# Fitting a nanobody to a putative nitroreductase

A protein surface that mixes acidic and basic side chains poses a chemical problem: a binder must make up for the water it displaces from those groups without bringing like charges together. The helices and loops at this site on a putative NAD(P)H nitroreductase from Rhodospirillaceae form such a surface. The binder is a 125-residue nanobody, whose framework supports the loops CDR1, CDR2 and CDR3.

Target sequence: MTTLVERLQRRESTSAKHLTDPGPTDDELAEVLRAAVAVPEHGAIRPWRFLVLREPGQRRLSEVFVADLLSQNPDAPEEEIAKRREGPVRAPLLLVVAASPRVHPKVPEVEQVVSAGLCAYVIQACFHDMGYGAVWVTGKPAYSDRVKAALGLEPADHIVGFVHVGTRGPEAGARPKTRPDPDGFVTEWTGADG

Starting nanobody: EVQLLESGGGEVQPGGSLRLSCAASGFTLSNYVMSWYRQAPGKQREWVSTIMNRGTTHYAESVKGRFTISRDNAKNTLYLQMSSLRAEDTAVYYCAKDPFGYDDDEDELDAEDYWGQGTLVTVKP

Predicted complex (target, then binder):
């Protein structure tokens, strides 16, 4: 029986090109979202927001992404436009994870955004554990006021990410990932002598 | 080893039709984004059409309505059906594997562009 530690060490992203049909069922998604909202947060603010996109919502978002690209680069090459149009539709399920932070006397905005980020990770990890593939991406659309407005978000909200979910294709699950050695990131702090 | 072999080029009269083929080996074509590009003499390579792994197709405006990209999974072959050909379509046509990268750090090193050697299409005056 694999431990939670072992499962978390083995969790990996599945590139969108290896995600295929079918996506998760509504019941599976509901179960995963119940896990996502159990992440730690302060002040019962519950800053996370989730948008669930399938067809035709994914195609409507594709046109928003293209409009955003063209608003910033009217001379964008046709191939770049095609790539941007495909962004929201690479997998059968797209989850937009956002943070809607509030001014709070004790809880800084960064902590609220972190809590929404924990949701995105839990979603990805849960779907991986269920046998699906998932990948968390951002890119320029995540920072666009135009994209936020189309999704019903405010400029002060943060799109934490676009999580694509689908069945792992036959060539997914390539070679095992080499994880960085944590020693290069760990310091024992013993205080200042001073 | 990934290999792409284009065929089906030739000379054609204006308004004529050709079907280009790209036989793939070393991978399952339907699992990847596949594209056609073309390069006329003395010009930069230009994108023509793309078929996504999930089946959605895209076309450059200059060929939309005249060209159709498709694939035959049983034969592991990509096609470009060209109709209403014009002199401006004269070029060497190339197929390519994985020309659309997603900005995903895990797969950028694995998403290499592979190109065939090309097939010449000449549209006569």
């Amino acid at each position: 029986m694999t431990t939670l530690v072992e499962r978390l060490q083995r969790r990996e992203s599945t590139s969108a090109k290896h995600l295929t049909d079918p996506g998760p069922t509504d019941d599976e998604l509901a179960e995963v979202l119940r896990a996502a909202v159990a992440v730690p947060e302060h002040g019962a603010i519950r800053p996370w927001r989730f948008l669930v996109l399938r067809e035709p919502g994914q195609r409507r978002l594709s046109e928003v992404f293209v409009a955003d690209l063209l608003s910033q680069n009217p001379d964008a090459p046709e191939e770049e436009i095609a790539k941007r149009r495909e962004g929201p539709v690479r997998a059968p399920l797209l989850l937009v994870v956002a943070a809607s932070p509030r001014v709070h006397p004790k809880v800084p905005e960064v902590e609220q955004v972190v809590s929404a980020g924990l949701c995105a990770y839990v979603i990805q990890a849960c779907f991986h554990d269920m046998g699906y593939g998932a990948v968390w991406v951002t890119g320029k659309p995540a920072y666009s006021d135009r994209v936020k407005a189309a999704l019903g978000l405010e400029p002060a909200d943060h799109i934490v990410g676009f999580v694509h979910v689908g069945t792992r294709g036959p060539e997914a699950g390539a070679r095992p990932k080499t994880r960085p050695d944590p020693d290069g990131f760990v310091t024992e702090w013993t205080g200042a002598d001073g | 080893e990934v290999q792409l072999l284009e065929s089906g080029g030739g000379e054609v009269q204006p308004g004529g039709s050709l079907r280009l083929s790209c036989a793939a080996s070393g991978f399952t074509l339907s699992n990847y984004v596949m594209s056609w590009y073309r390069q006329a003499p003395g010009k930069q390579r230009e994108w023509v059409s793309t078929i996504m792994n999930r089946g959605t197709t895209h076309y450059a405006e200059s060929v939309k309505g005249r060209f159709t990209i498709s694939r035959d999974n049983a034969k592991n072959t990509l096609y470009l059906q060209m109709s209403s050909l014009r002199a401006e379509d004269t070029a060497v046509y190339y197929c390519a594997k994985d020309p659309f990268g997603y900005d995903d750090d895990e797969d950028e090193l694995d998403a290499e562009d592979y190109w065939g050697q090309g097939t010449l299409v000449t549209v006569k005056p």

All structures and the effects of all substitutions are computed, not measured. Residues are numbered sequentially along each chain, rather than by an antibody convention. Each round modifies the template, meaning the best design so far.

## Round 1

Problem: Is p.His58Trp, in CDR2, tolerated without loss of predicted affinity?

Solution: No, predicted affinity falls sharply, and the starting design remains the template. Binder His58 rests against target Ala82 and Glu86 and hydrogen-bonds to the latter. The variant cannot be placed reliably on the target. The larger indole ring may be hard to accommodate beside this helix, at least in this sequence.

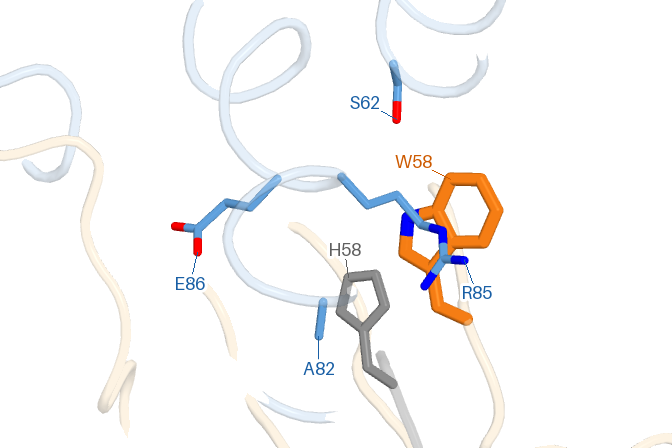
The p.His58Trp site, with the old side chain in gray, the new one in orange, and target Ser62, Ala82, Arg85 and Glu86 in blue. Only one of the repeated predictions is pictured each time, with dashes for its possible hydrogen bonds; the text counts only contacts that most of the models share.

## Round 2

Problem: Do p.Met52Asn in CDR2 and p.Pro99Tyr, p.Gly101Glu and p.Tyr102Met in CDR3 make a weaker predicted binder?

Solution: Yes, it is predicted to be weaker, so the template stays. Binder Met52 lies against target Glu86, and binder Tyr102 against target Gly87, Arg90 and Val137. Binder Pro99 grazes target Glu79 and Lys83, while binder Gly101 has no regular partner. The variant's placement is uncertain, and no single substitution can be blamed.

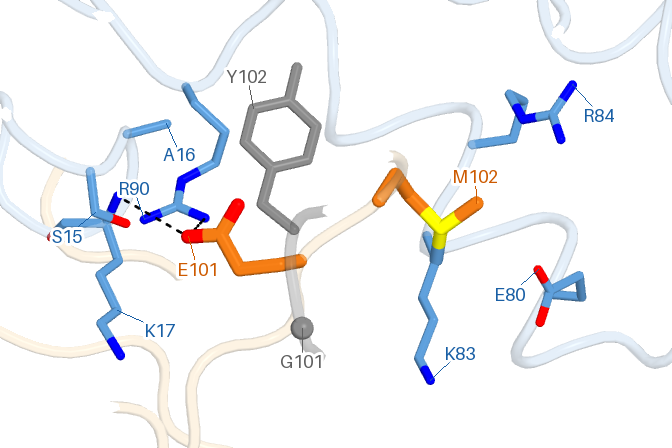
The p.Tyr102Met and p.Gly101Glu sites, with target residues including Lys17, Lys83, Arg84 and Arg90.

## Round 3

Problem: With p.Asn53Thr in CDR2 and p.Tyr102Asp, p.Asp107Val and p.Asp113Tyr in CDR3, is the binder expected to become less sticky?

Solution: No, it is modelled as about equally sticky, and the template is unchanged. Binder residue 53 loses its hydrogen bond to the backbone of target Lys17, and binder residue 102 loses its packing. Binder Val107 forms a backbone-to-backbone hydrogen bond with target Thr138, and binder Tyr113 brushes target Arg175. The nanobody sits differently, however, so this says little about these substitutions in the original arrangement.

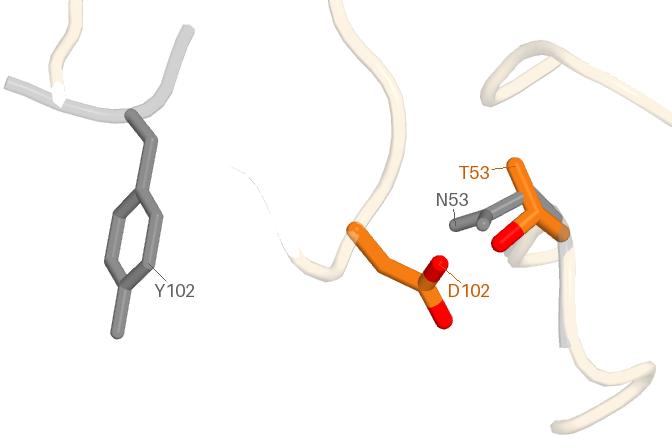
The p.Tyr102Asp and p.Asn53Thr sites, with the old binder overlaid on the new pose.

## Round 4

Problem: Are p.Thr56Arg in CDR2 and p.Glu108Asp in CDR3 tolerated without loss of predicted affinity?

Solution: Yes, predicted affinity even improves, and both enter the template. Binder Thr56 hydrogen-bonds to target Arg59 and touches target Glu86. The longer, positive arginine forms salt bridges with target Glu55 and Glu86 and leans on target Val89, which apparently outweighs the nearby like charge of target Arg59. Binder residue 108 has no lasting contact in either form, so the arginine is the likelier cause, although it is not tested alone.

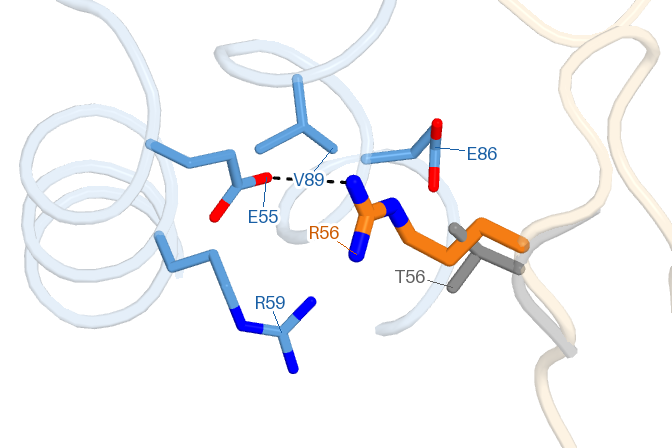
The p.Thr56Arg site, with target Glu55, Arg59, Glu86 and Val89.

## Round 5

Problem: Does p.His58Trp make this updated template a weaker predicted binder?

Solution: Yes, a far weaker one by prediction, and it is dropped. Binder His58 still touches target Ala82 and hydrogen-bonds to target Glu86, whereas the variant finds no dependable position. The substitutions from round 4 are evidently not enough to accommodate tryptophan.

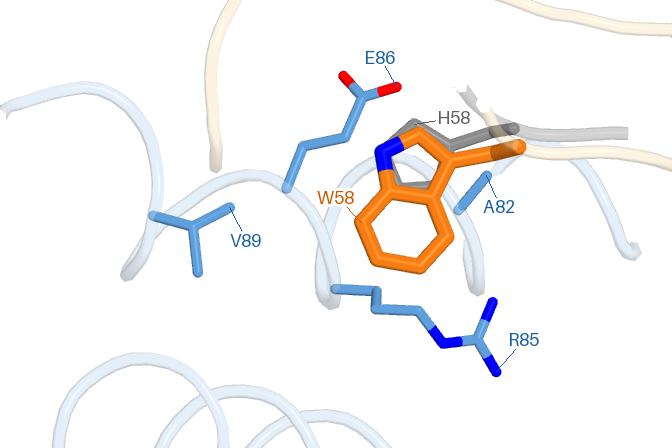
The p.His58Trp site, with target Ala82, Arg85, Glu86 and Val89.

## Round 6

Problem: With p.Arg54Val in CDR2 and p.Tyr102Met, p.Asp107His and p.Asp110Glu in CDR3, does the modelled binder become less sticky?

Solution: Yes, it is predicted to be much less sticky, so the template stands. Binder Arg54 forms a salt bridge with target Asp21, hydrogen-bonds to the target backbone at Val89 and Ala91, and lies against target Ala91 and Pro92. Short, uncharged valine cannot reproduce those polar bonds. The three CDR3 residues touch the target only lightly, making loss of the arginine the main suspect, but there is no trustworthy variant complex to confirm this.

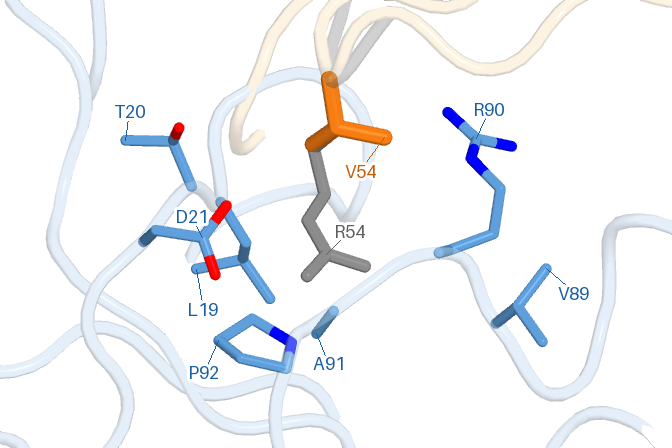
The p.Arg54Val site, with the variant overlaid on the earlier pose near target Asp21, Val89, Ala91 and Pro92.

## Round 7

Problem: Is p.Glu106Gly, in CDR3, tolerated without loss of predicted affinity?

Solution: Yes, predicted affinity is essentially unchanged, though the template keeps its glutamate. Binder Glu106 only skims target Lys177 in this template, so there seems little to lose. Glycine makes no persistent contact, while binder Arg56 gains a hydrogen bond to the backbone of target Val89.

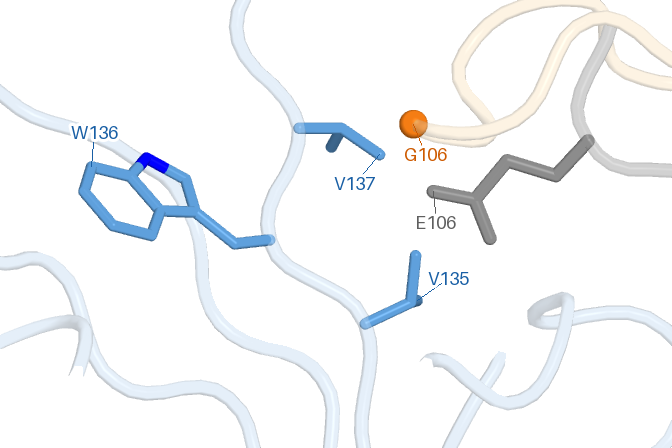
The p.Glu106Gly site, with the old binder overlaid on the new pose near target Val135, Trp136 and Val137.

## Round 8

Problem: Does p.Asp107Ile, in CDR3, make the nanobody a weaker predicted binder?

Solution: Yes, computed binding is far weaker, and the aspartate stays. Binder Asp107 makes only glancing contact with target Ser15 and Lys17, yet the variant has no convincing placement. Those contacts do not explain so large a loss. A negative charge may suit this polar, basic neighbourhood better than a branched hydrocarbon does.

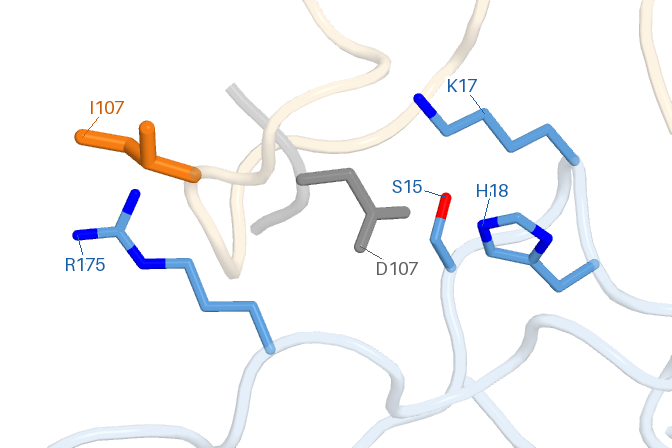
The p.Asp107Ile site, with target Ser15, Lys17, His18 and Arg175.

## Round 9

Problem: With p.His58Trp and p.Glu106Gly together, is the binder expected to become less sticky?

Solution: Yes, far less sticky in the prediction, and neither is kept. The template's His58 engages target Ala82 and Glu86, and its Glu106 grazes target Lys177, but the variant's contacts are uncertain. Since the glycine alone is neutral and the tryptophan alone is damaging in this template, the tryptophan probably drives the loss.

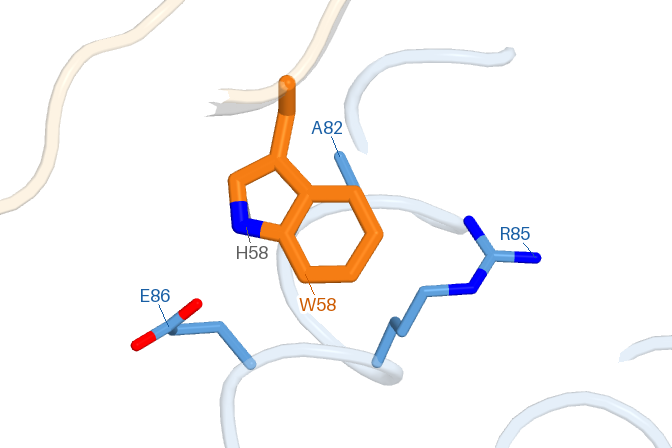
The p.His58Trp site, with the variant overlaid on the earlier pose near target Ala82, Arg85 and Glu86.

## Round 10

Problem: Are p.Asn53Thr and p.Arg56Thr in CDR2, with p.Asp107Val and p.Glu112Ser in CDR3, tolerated without loss of predicted affinity?

Solution: No, predicted affinity drops steeply, and the template holds. Threonine cannot form the salt bridges that binder Arg56 makes with target Glu55 and Glu86. Also replaced are binder Asn53, which hydrogen-bonds to the target backbone at Lys17 and Leu19, and the binder's lightly engaged Asp107 and unengaged Glu112. The variant cannot be positioned with confidence, and several losses may add up.

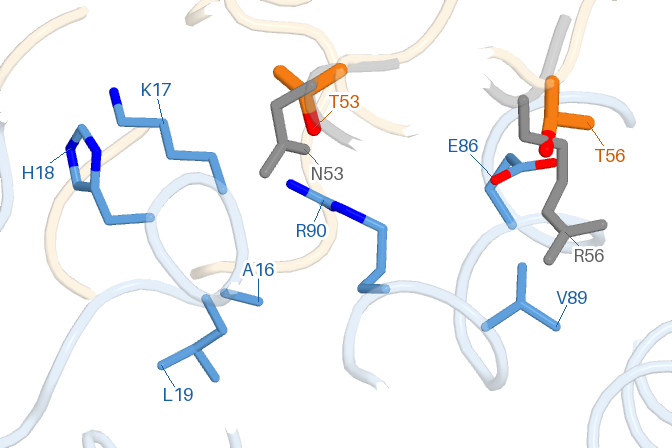
The p.Arg56Thr and p.Asn53Thr sites, with target residues including Lys17, Leu19, Glu86 and Val89.

## Round 11

Problem: Do p.Leu29Ile in CDR1, p.Asn53Ile and p.His58Trp in CDR2, and p.Glu112Thr in CDR3 make a weaker predicted binder?

Solution: No, it is in fact predicted to be stronger, and all four join the template. Binder Trp58 keeps a hydrogen bond to target Glu86 and spreads across target Ala82, Arg85 and Glu86. Binder Ile53 gives up the asparagine's hydrogen bonds and merely brushes target Lys17, His18 and Leu19. Binder positions 29 and 112 have no stable contacts before or after. Elsewhere, binder Arg56 gains a hydrogen bond to the backbone of target Val89, and binder Asp104 settles against target Val137.

Tryptophan alone sharply lowers predicted affinity in the same template, so its effect depends on its companions. Releasing the bonds at binder position 53 might let CDR2 adjust to the larger ring, but no variant isolates that effect.

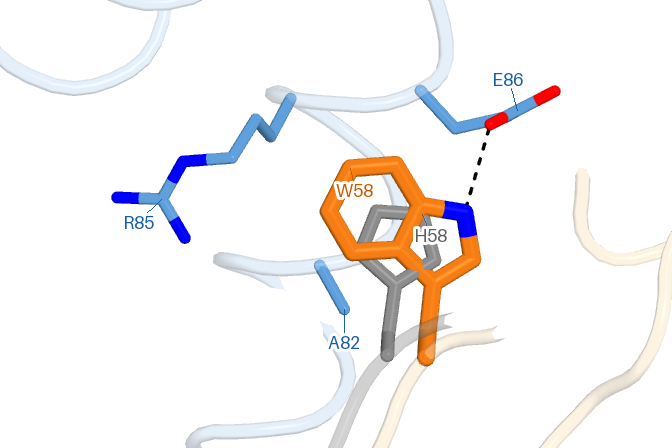
The p.His58Trp site, with target Ala82, Arg85 and Glu86.

## Round 12

Problem: With p.Arg54Ser in CDR2 and p.Phe100Leu, p.Tyr102Asn and p.Asp107Pro in CDR3, does the modelled binder become less sticky?

Solution: Yes, it is expected to be much less sticky, and none is carried forward. Serine lacks the reach and charge with which binder Arg54 holds target Asp21 and the target backbone at Val89 and Ala91. Binder Phe100 also loses the ring that covers target Glu79, Ala82 and Lys83. Binder Tyr102 and Asp107 make only faint contacts, though proline could reshape their loop. With four substitutions and no reliable complex, these causes cannot be separated.

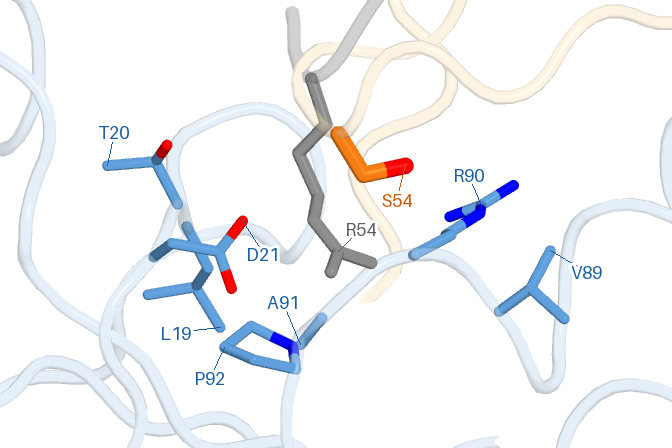
The p.Arg54Ser site, with target residues including Thr20, Asp21, Val89, Ala91 and Pro92.

## Round 13

Problem: Is p.Gly101Gln, in CDR3, tolerated without loss of predicted affinity?

Solution: Yes, predicted affinity even rises, and the variant becomes the template. Binder Gly101 just reaches target Lys83 and Arg90, whereas the glutamine hydrogen-bonds to target Lys83 through its own backbone. The backbone of binder Phe100 gains a hydrogen bond to target Lys17, and binder Tyr102 now rests on target Lys83. The benefit seems to come from a better-seated loop, perhaps because glutamine is less flexible in its backbone than glycine.

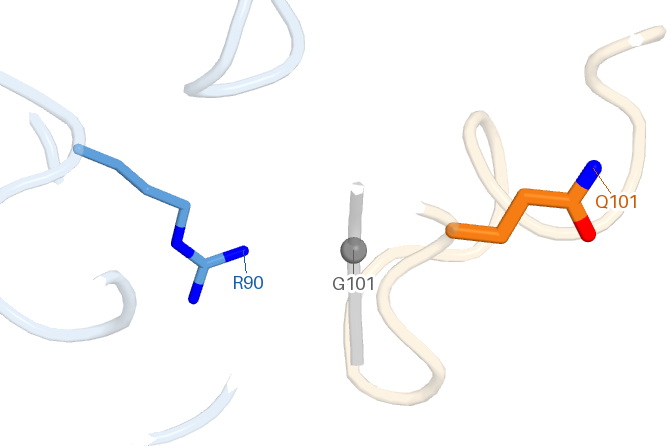
The p.Gly101Gln site, with target Arg90.

## Round 14

Problem: Does p.Asp107Ile make the current template a weaker predicted binder?

Solution: Yes, predicted binding weakens, and the template is retained. Binder Asp107 now forms a salt bridge with target Lys177, while isoleucine finds no consistent partner. Packing is also lost between binder Tyr32, Val33 and Phe100 and target His18, Lys17 and Glu79, respectively. The charge pair may therefore help steady the wider interface.

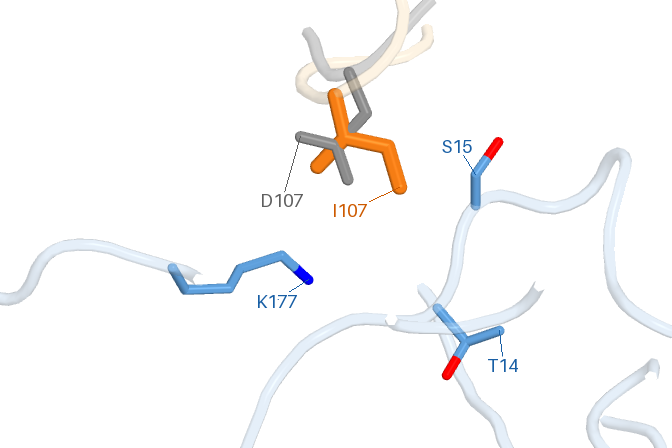
The p.Asp107Ile site, with target Thr14, Ser15 and Lys177.

## Round 15

Problem: With p.Asp113Tyr, in CDR3, is the binder expected to become less sticky?

Solution: No, it is predicted to become stickier, and the substitution is kept. Binder Asp113 has no settled contact, and the tyrosine only grazes target Glu79, so direct contact hardly explains the gain. The backbone of binder Pro99 gains a hydrogen bond to target Lys17, and binder Phe100 meets target Glu86. Against that, binder Asp98 loses its salt bridge with target Lys17 and approaches the like-charged target Glu79, while binder Tyr32 and Val33 lose their packing with target His18 and Lys17. A favorable overall adjustment of CDR3 is plausible but unproven.

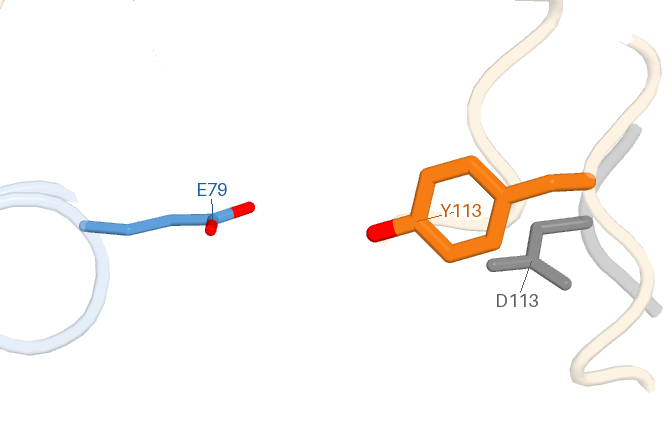
The p.Asp113Tyr site, with target Glu79.

## What this target wants from a binder

The best design comes from round 15 and carries p.Leu29Ile, p.Asn53Ile, p.Thr56Arg, p.His58Trp, p.Gly101Gln, p.Glu108Asp, p.Glu112Thr and p.Asp113Tyr. It is predicted to bind far better than the starting nanobody, with a confidently modelled interface.

Final sequence: EVQLLESGGGEVQPGGSLRLSCAASGFTISNYVMSWYRQAPGKQREWVSTIMIRGRTWYAESVKGRFTISRDNAKNTLYLQMSSLRAEDTAVYYCAKDPFQYDDDEDDLDATYYWGQGTLVTVKP

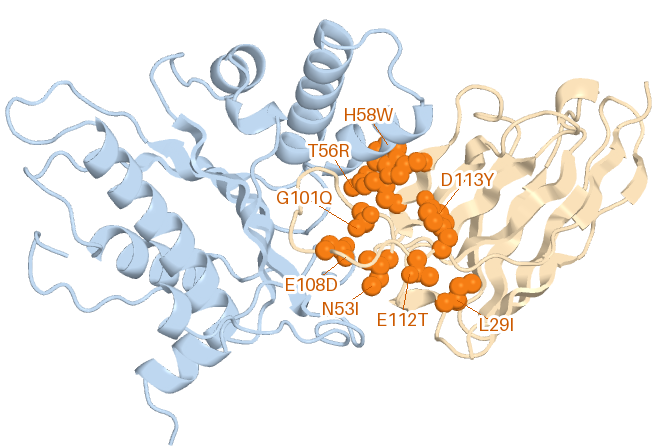
The whole final complex, with the target in pale blue, the binder in pale orange, and side chains that differ from the start as orange spheres.

In CDR2, the predictions favor long, positive side chains. Binder Arg54 pairs with target Asp21 and nearby backbone, and binder Arg56 bridges target Glu55 and Glu86. Along the target helix from Glu78 to Glu86, the favored design presents large, mostly aromatic side chains: framework Tyr37 and Trp47, together with Met52, Trp58 and Phe100. Its polar CDR1 residues Asn31 and Tyr32 hydrogen-bond to target Glu171.

In CDR3, the predictions favor glutamine over glycine at 101, tyrosine over aspartate at 113, and an acidic stretch facing the target's basic residues. Binder Asp103, Asp104, Asp107 and Asp108 pair with target Arg84, Arg90, Lys177 and Lys17, respectively, although only position 107 is tested alone.

The predictions argue against isoleucine at binder position 107, and against tryptophan at 58 without its round 11 companions. They also disfavor replacing either CDR2 arginine with a small neutral residue, though that evidence comes entirely from combined substitutions.